Binding a loop-rich surface of glutaredoxin

A surface that mixes hydrocarbon side chains with charges and exposed backbone poses an awkward chemical problem. A partner gains by covering the nonpolar groups, but it must compensate any polar group that it strips of water. This site on glutaredoxin, a small thiol-disulfide redox protein, presented such a mixture, spread over loops and their neighbouring helices.

Target sequence: MNIFSKDTDKGKHVSGIDRGKIVMYGLSTCVWCKKTKKLLTDLGVDFEYVFVDLLEEEEKSNAIKQVSRFNPSVSFPTTILNDEKAIVGFKEKQIREALGF

Starting minibinder, 87 residues: GNSFEKDLAQLDFAGFYIELFRILMIGGDKKLSKMFRRLAIRLANEIDDAKSFEEAKKVVKKYRKKFKKIAKKARKALKKLEKKLNQ

Every structure and outcome here was computed, and none was measured in a laboratory. The binder faced the site with its first two helices. Each variant carried one or more swaps, made in the best design so far (the incumbent), and was compared with that design.

Variant 1. D7E lengthened the binder's Asp7, which lay in helix 1 against the target's Val31. The modelled interaction got stronger, and the variant became the incumbent. Glu7 rested on the target's Lys34 instead, while the binder's Phe21 lost contact with target residues Val52 and Ile64. The extra methylene probably helped the side chain reach the lysine, although no salt bridge appeared.

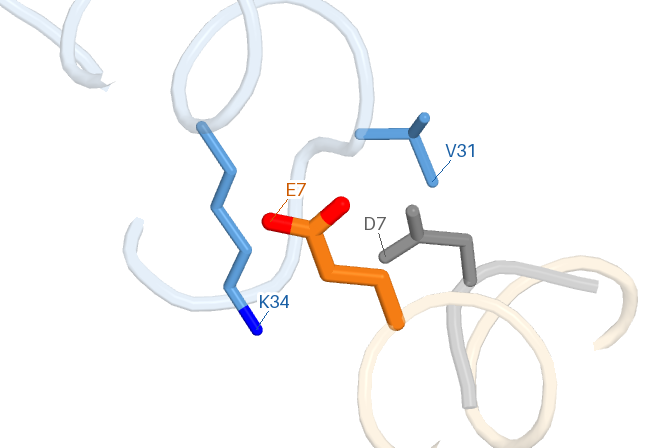
D7E beside the target's Val31 and Lys34, with the old side chain gray, the new one orange and target residues blue. Each close-up shows one of several predicted models, with close polar atoms joined by dashes; the description keeps to bonds found in a majority of the models.

Variant 2. G27I+D49N changed Gly27 in helix 1 and Asp49 in helix 2, neither in steady contact with the target. The pair strengthened the modelled interaction and was kept. Neither new residue made steady contact, but the binder shifted: its Phe21 settled against the target's Val52 and Phe76, and its Gln10 lost a hydrogen bond to the target's Lys34. The benefit was presumably indirect and could not be assigned to either swap.

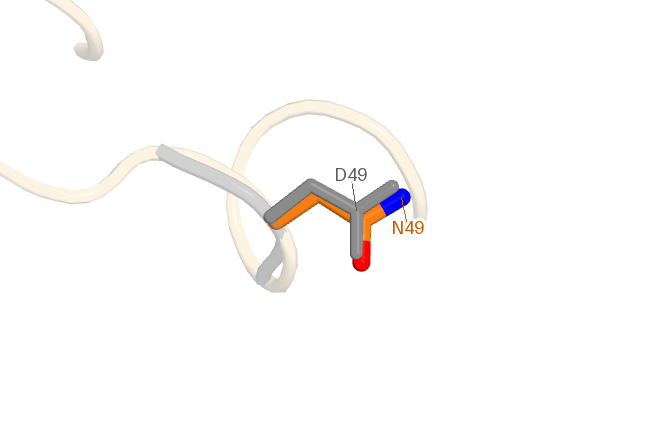
D49N, with no target residue near enough to be drawn.

Variant 3. F21L removed the ring of Phe21, a helix 1 residue that touched the target's Leu27, Val52, Asp53, Lys60 and Phe76. The modelled interaction became far weaker. Of those partners Leu21 kept only Lys60, and the binder moved, bringing its Leu43 onto the target's Thr29. Leucine was nonpolar but apparently too small to span the patch.

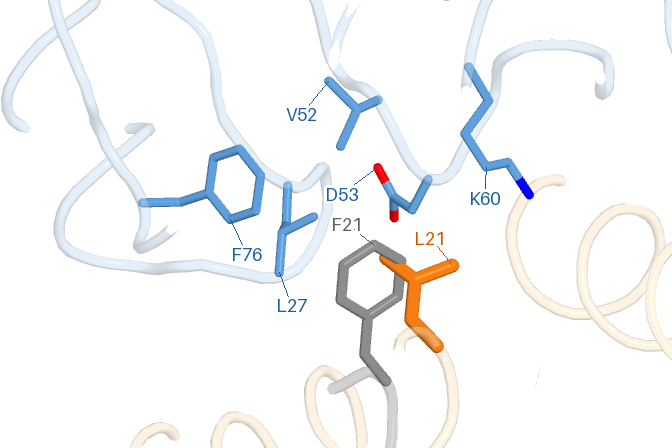
F21L among the target's Leu27, Val52, Asp53, Lys60 and Phe76.

Variant 4. F21V put a short, branched side chain in place of the same ring, amid the same target residues. A much weaker modelled interaction resulted. The binder could no longer be placed with confidence. Valine has less reach than leucine and suits helices less well, and either shortcoming may have contributed.

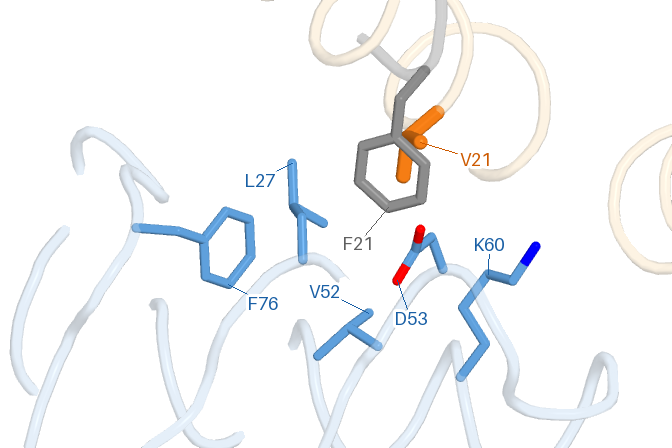
F21V with the target's Leu27, Val52, Asp53, Lys60 and Phe76.

Variant 5. R37L replaced Arg37 of helix 2, which lay along the target's Leu54, Leu55 and Glu56 and hydrogen-bonded to the backbone of both leucines. This greatly weakened the modelled interaction. No reliable arrangement of the two proteins emerged. An arginine side chain can donate hydrogen bonds to a loop's exposed carbonyls, and leucine's inability to do so was a likely cause.

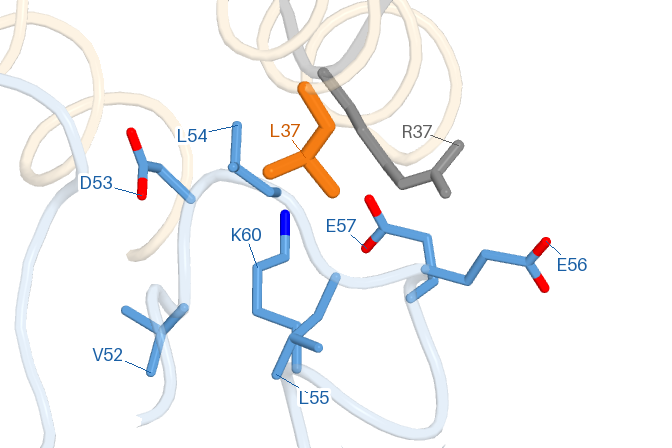
R37L laid onto the earlier design's pose, near target residues including Leu54, Leu55 and Glu56.

Variant 6. F21W enlarged the binder ring that met the target's Leu27, Val52, Asp53, Lys60 and Phe76. The modelled interaction got weaker, and phenylalanine stayed. In a shifted pose, Trp21 retained most of these partners but traded Lys60 for Ile64. The penalty was milder than with leucine or valine, suggesting that the patch suited an aromatic face but accommodated the bulkier indole imperfectly.

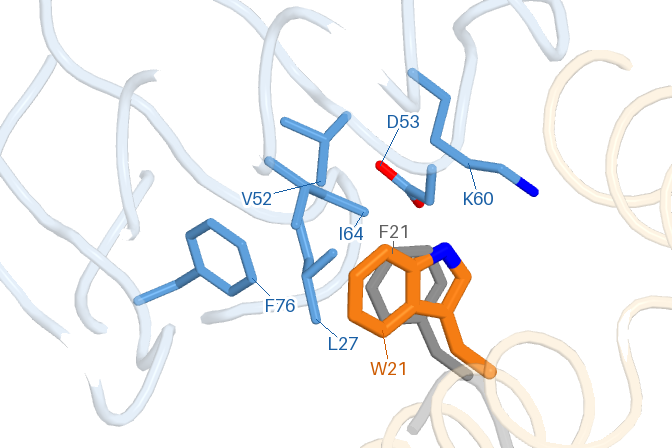
F21W among the target's Leu27, Val52, Asp53, Lys60, Ile64 and Phe76.

Variant 7. M25S shortened the binder's Met25, which sat one helical turn beyond Phe21 and covered the target's Ile64. The modelled interaction came out far weaker. The binder moved, and Ser25 only grazed the target's Lys60 and Ile64. A small hydroxyl side chain probably could not replace the nonpolar cover that methionine had provided.

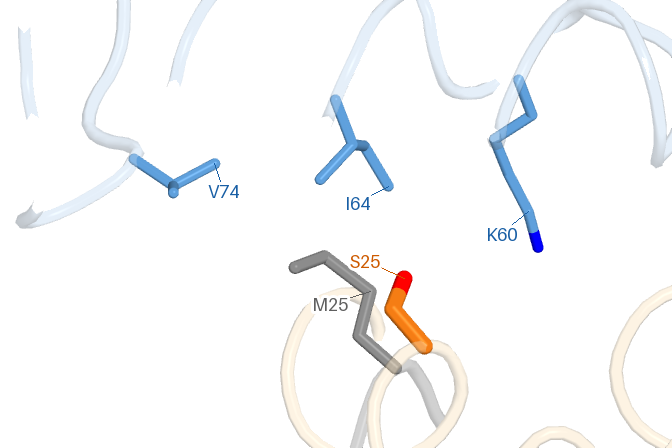
M25S near the target's Lys60, Ile64 and Val74.

Variant 8. I18F exchanged Ile18 of helix 1, which only brushed the target's Leu27, for an aromatic residue. With a stronger modelled interaction, this variant took over as incumbent. Phe18 lay against the target's Leu27 and Phe76, and an adjustment of the pose also brought the binder's Tyr17 onto Leu27. Reaching farther than isoleucine plausibly closed a gap, though this did not show that a ring was required.

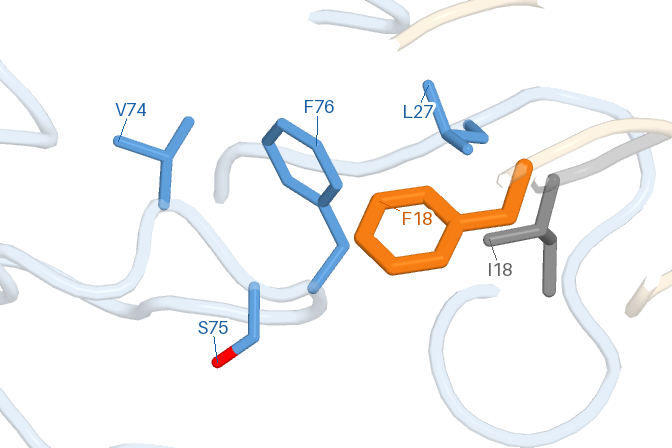
I18F beside the target's Leu27, Val74, Ser75 and Phe76.

Variant 9. L11R+F21L+I41K altered both contacting helices. The binder's Leu11 had touched the target's Val31, its Phe21 the patch around Leu27, and its Ile41 the target's Leu54. Together the swaps made the modelled interaction much weaker. The prediction gave no dependable placement. F21L had already been very costly alone, so any further harm from putting charges against nonpolar partners could not be separated out.

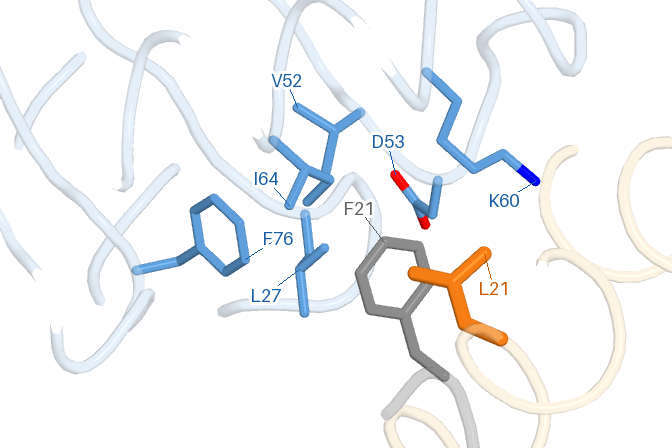
F21L with the target's Leu27, Val52, Asp53, Lys60, Ile64 and Phe76.

Variant 10. F21M substituted a flexible chain for the binder's Phe21, which in this incumbent contacted the target's Leu27, Val52, Asp53, Lys60, Ile64 and Phe76. The modelled interaction weakened sharply. Met21 missed Ile64 and Phe76, and as the pose changed, the binder's Tyr17 left Leu27 and its Arg22 lost a hydrogen bond to the backbone of the target's Ser73. A rigid, flat ring seemed to help hold its neighbours in position as well.

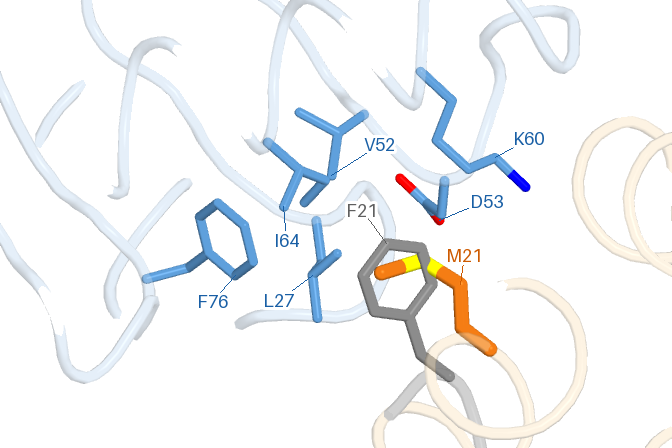
F21M among the target's Leu27, Val52, Asp53, Lys60, Ile64 and Phe76.

Variant 11. Y17N replaced Tyr17 of helix 1, which rested on the target's Leu27, Thr29 and Asp53 and hydrogen-bonded to that aspartate. The result was a far weaker modelled interaction. The binder's position became uncertain. Asparagine can also form hydrogen bonds, but it probably lacked both the length to reach Asp53 and the surface to cover the adjacent loop.

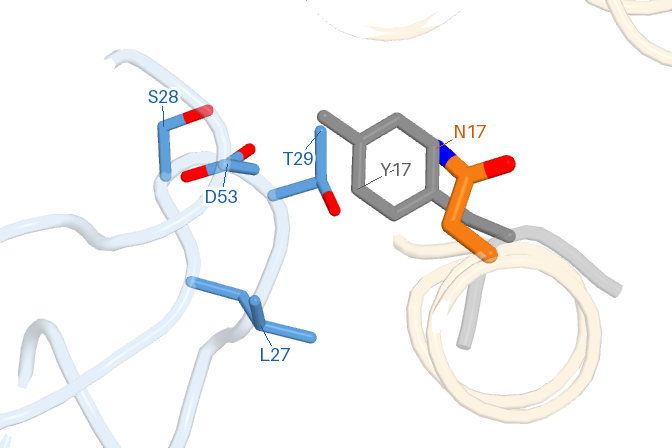
Y17N near the target's Leu27, Ser28, Thr29 and Asp53.

Variant 12. E7W+R37K changed the binder's Glu7, by then only skimming the target's Val31 and Lys35, and its Arg37, which held the target loop from Leu54 to Glu56. The modelled interaction got weaker, so neither swap was kept. Trp7 spread over the target's Val31, Lys34, Lys35 and Lys38, and the binder's Phe4 and Gln10 gained contacts with Lys35 and Thr29, respectively. Lys37 touched Leu54 and formed a salt bridge with Glu56, but the backbone hydrogen bonds were gone. Their loss may have outweighed the gains, although neither swap was tested alone.

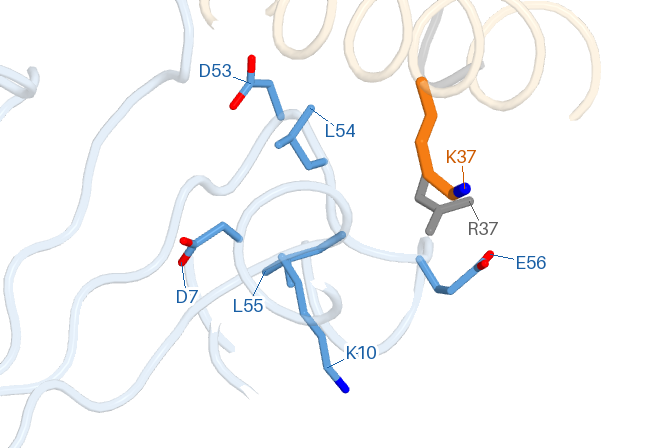
R37K beside target residues including Leu54, Leu55 and Glu56.

Variant 13. I41M gave an unbranched side chain to the helix 2 position where Ile41 leaned on the target's Leu54. This left the modelled interaction weaker than the incumbent's. Met41 made only glancing contact with the leucine. Isoleucine's compact, branched shape probably kept nonpolar bulk where Leu54 could meet it.

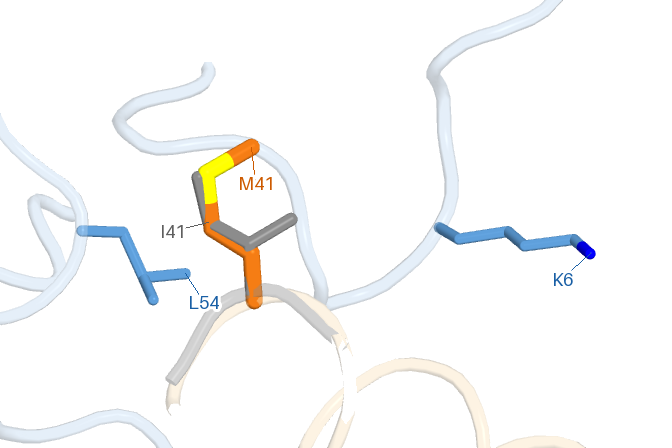
I41M with the target's Lys6 and Leu54.

Variant 14. Y17L+R37W replaced two hydrogen-bonding binder residues: Tyr17, partnered with the target's Asp53, and Arg37, partnered with the backbone of its Leu54 and Leu55. The modelled interaction became much weaker. No trustworthy pose remained to inspect. Leucine has no hydroxyl and tryptophan no guanidinium, so both polar attachments may have failed, but each swap's share was unknown.

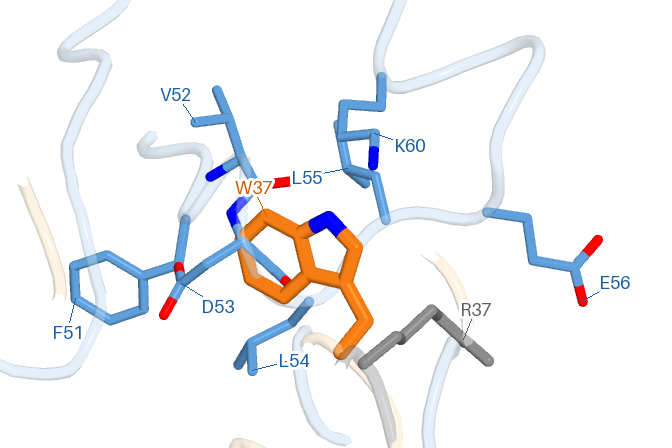
R37W laid onto the earlier design's pose, near target residues including Asp53, Leu54, Leu55 and Glu56.

Variant 15. R22Y+I47D changed Arg22 of helix 1, which hydrogen-bonded to the backbone of the target's Ser73 and Val74, and Ile47 of helix 2, which lightly touched the target's Lys34. A large weakening of the modelled interaction followed. The complex could not be predicted with confidence. Losing arginine's hold on the loop was one possible cause; disturbing the binder's own helix with an aspartate was another.

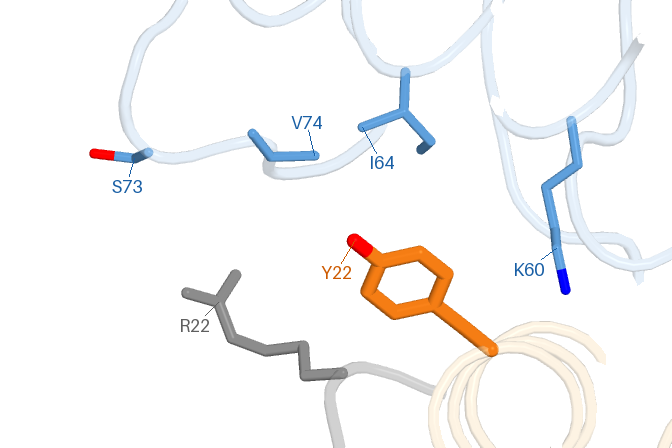
R22Y laid onto the earlier design's pose, with the target's Lys60, Ile64, Ser73 and Val74.

Variant 16. R37L was made in the incumbent carrying Phe18, where the binder's Arg37 still lay along the target's Leu54, Leu55 and Glu56 and bonded to the leucines' backbone. The modelled interaction was far weaker here too. As in variant 5, the binder found no convincing position. Added contact on helix 1 apparently could not make up for the arginine on helix 2.

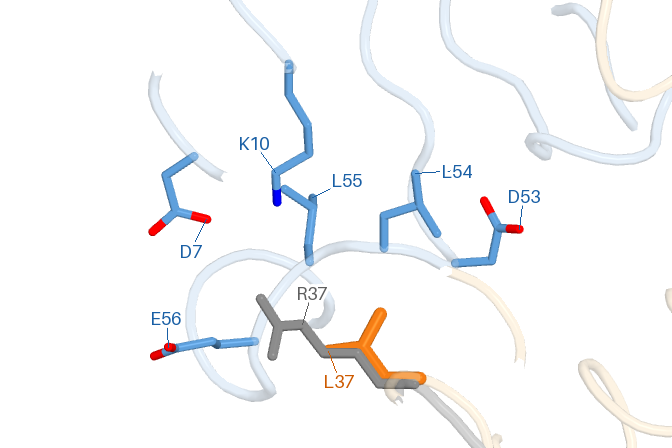
R37L laid onto the earlier design's pose, beside target residues including Asp53, Leu54, Leu55 and Glu56.

Variant 17. E7Y+G15D+F18E changed three residues of helix 1. Glu7 had grazed the target's Val31 and Lys35, Gly15 had no steady partner, and Phe18 had covered the target's Leu27 and Phe76. The modelled interaction got stronger, and all three swaps were carried forward. Tyr7 lay on the target's Lys34, Asp15 made no steady contact, and Glu18 kept Leu27 but not Phe76. The binder's Phe4 gained the target's Val31 and Lys35 and its Gln10 gained Thr29, while its Tyr17 left Leu27. Closer seating of the start of helix 1 may have offset the lost ring, but no single swap could be credited.

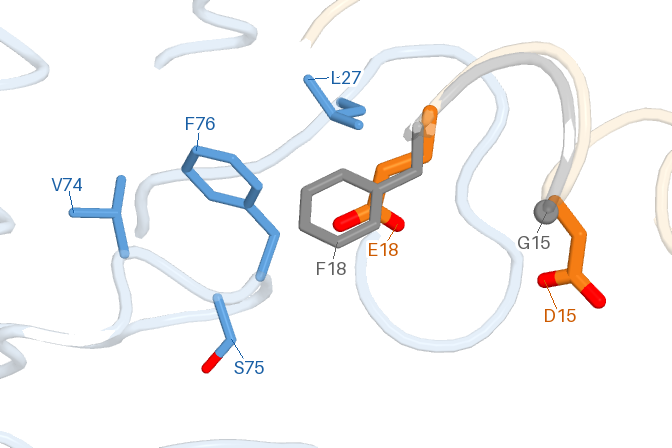
F18E and G15D with the target's Leu27, Val74, Ser75 and Phe76.

Variant 18. S33K+A44F enlarged two small residues of helix 2: Ser33, in faint contact with the target's Glu57 and Lys60, and Ala44, in faint contact with its Ser28 and Leu54. The pair greatly weakened the modelled interaction. The binder's placement was left in doubt. Crowding by the new ring or repulsion between Lys33 and the target's Lys60 was conceivable, but no contacts were available to settle the matter.

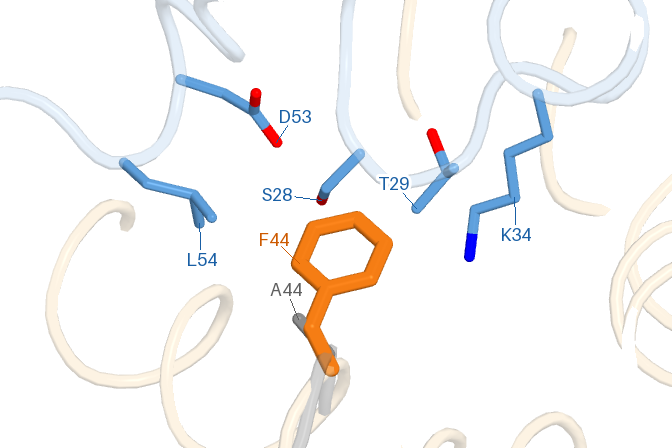
A44F laid onto the earlier design's pose, near the target's Ser28, Thr29, Lys34, Asp53 and Leu54.

Variant 19. A40S added a hydroxyl to Ala40 of helix 2, which just reached the target's Ser28, Asp53 and Leu54. The modelled interaction was essentially unchanged, and the incumbent stayed. Ser40 brushed Asp53 and Leu54 without forming a hydrogen bond to the target. There seemed to be room for the hydroxyl but little use for it.

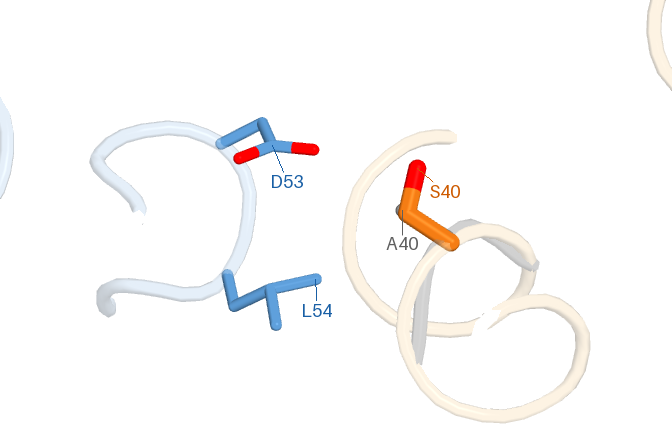
A40S beside the target's Asp53 and Leu54.

The best design overall was variant 17, which differed from the start by D7Y+G15D+I18E+G27I+D49N. Its modelled interaction was far stronger than the starting design's, and its interface was predicted with confidence.

Final sequence: GNSFEKYLAQLDFADFYEELFRILMIIGDKKLSKMFRRLAIRLANEIDNAKSFEEAKKVVKKYRKKFKKIAKKARKALKKLEKKLNQ

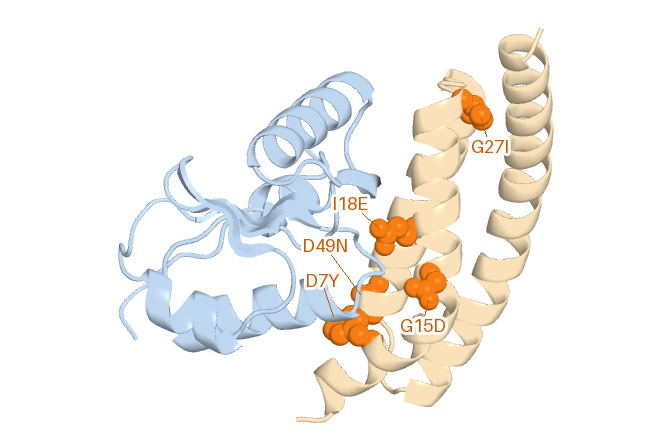
The whole final complex, with the target pale blue, the binder pale orange and the side chains that differ from the start as orange spheres.

For this target, the predictions favored a closely fitted nonpolar centre flanked by hydrogen bonds. On helix 1, binder position 21 did best with phenylalanine against the target's Leu27, Val52, Asp53 and Lys60. Tryptophan was worse there, and leucine, valine and methionine were far worse. To either side, the binder's Tyr17 supplied a ring and a hydrogen bond to the target's Asp53, and its Met25 supplied nonpolar reach to Ile64. On helix 2, the predictions favored arginine at 37, bonded to the backbone of the target's Leu54 and Leu55, and branched isoleucine at 41 against Leu54. The binder's Arg22 similarly held the backbone of the target's Val74, though it was never changed alone.

The binder's margins allowed more freedom. Side chains longer than aspartate at position 7 could reach the target's Lys34, position 18 met the target's Leu27 with either phenylalanine or glutamate, and position 40 accepted alanine or serine. The predictions argued against shrinking binder residues 17, 21 or 25, against giving up the backbone hydrogen bonds of Arg37, even in a variant with more contact elsewhere, and against enlarging positions 33 and 44 together.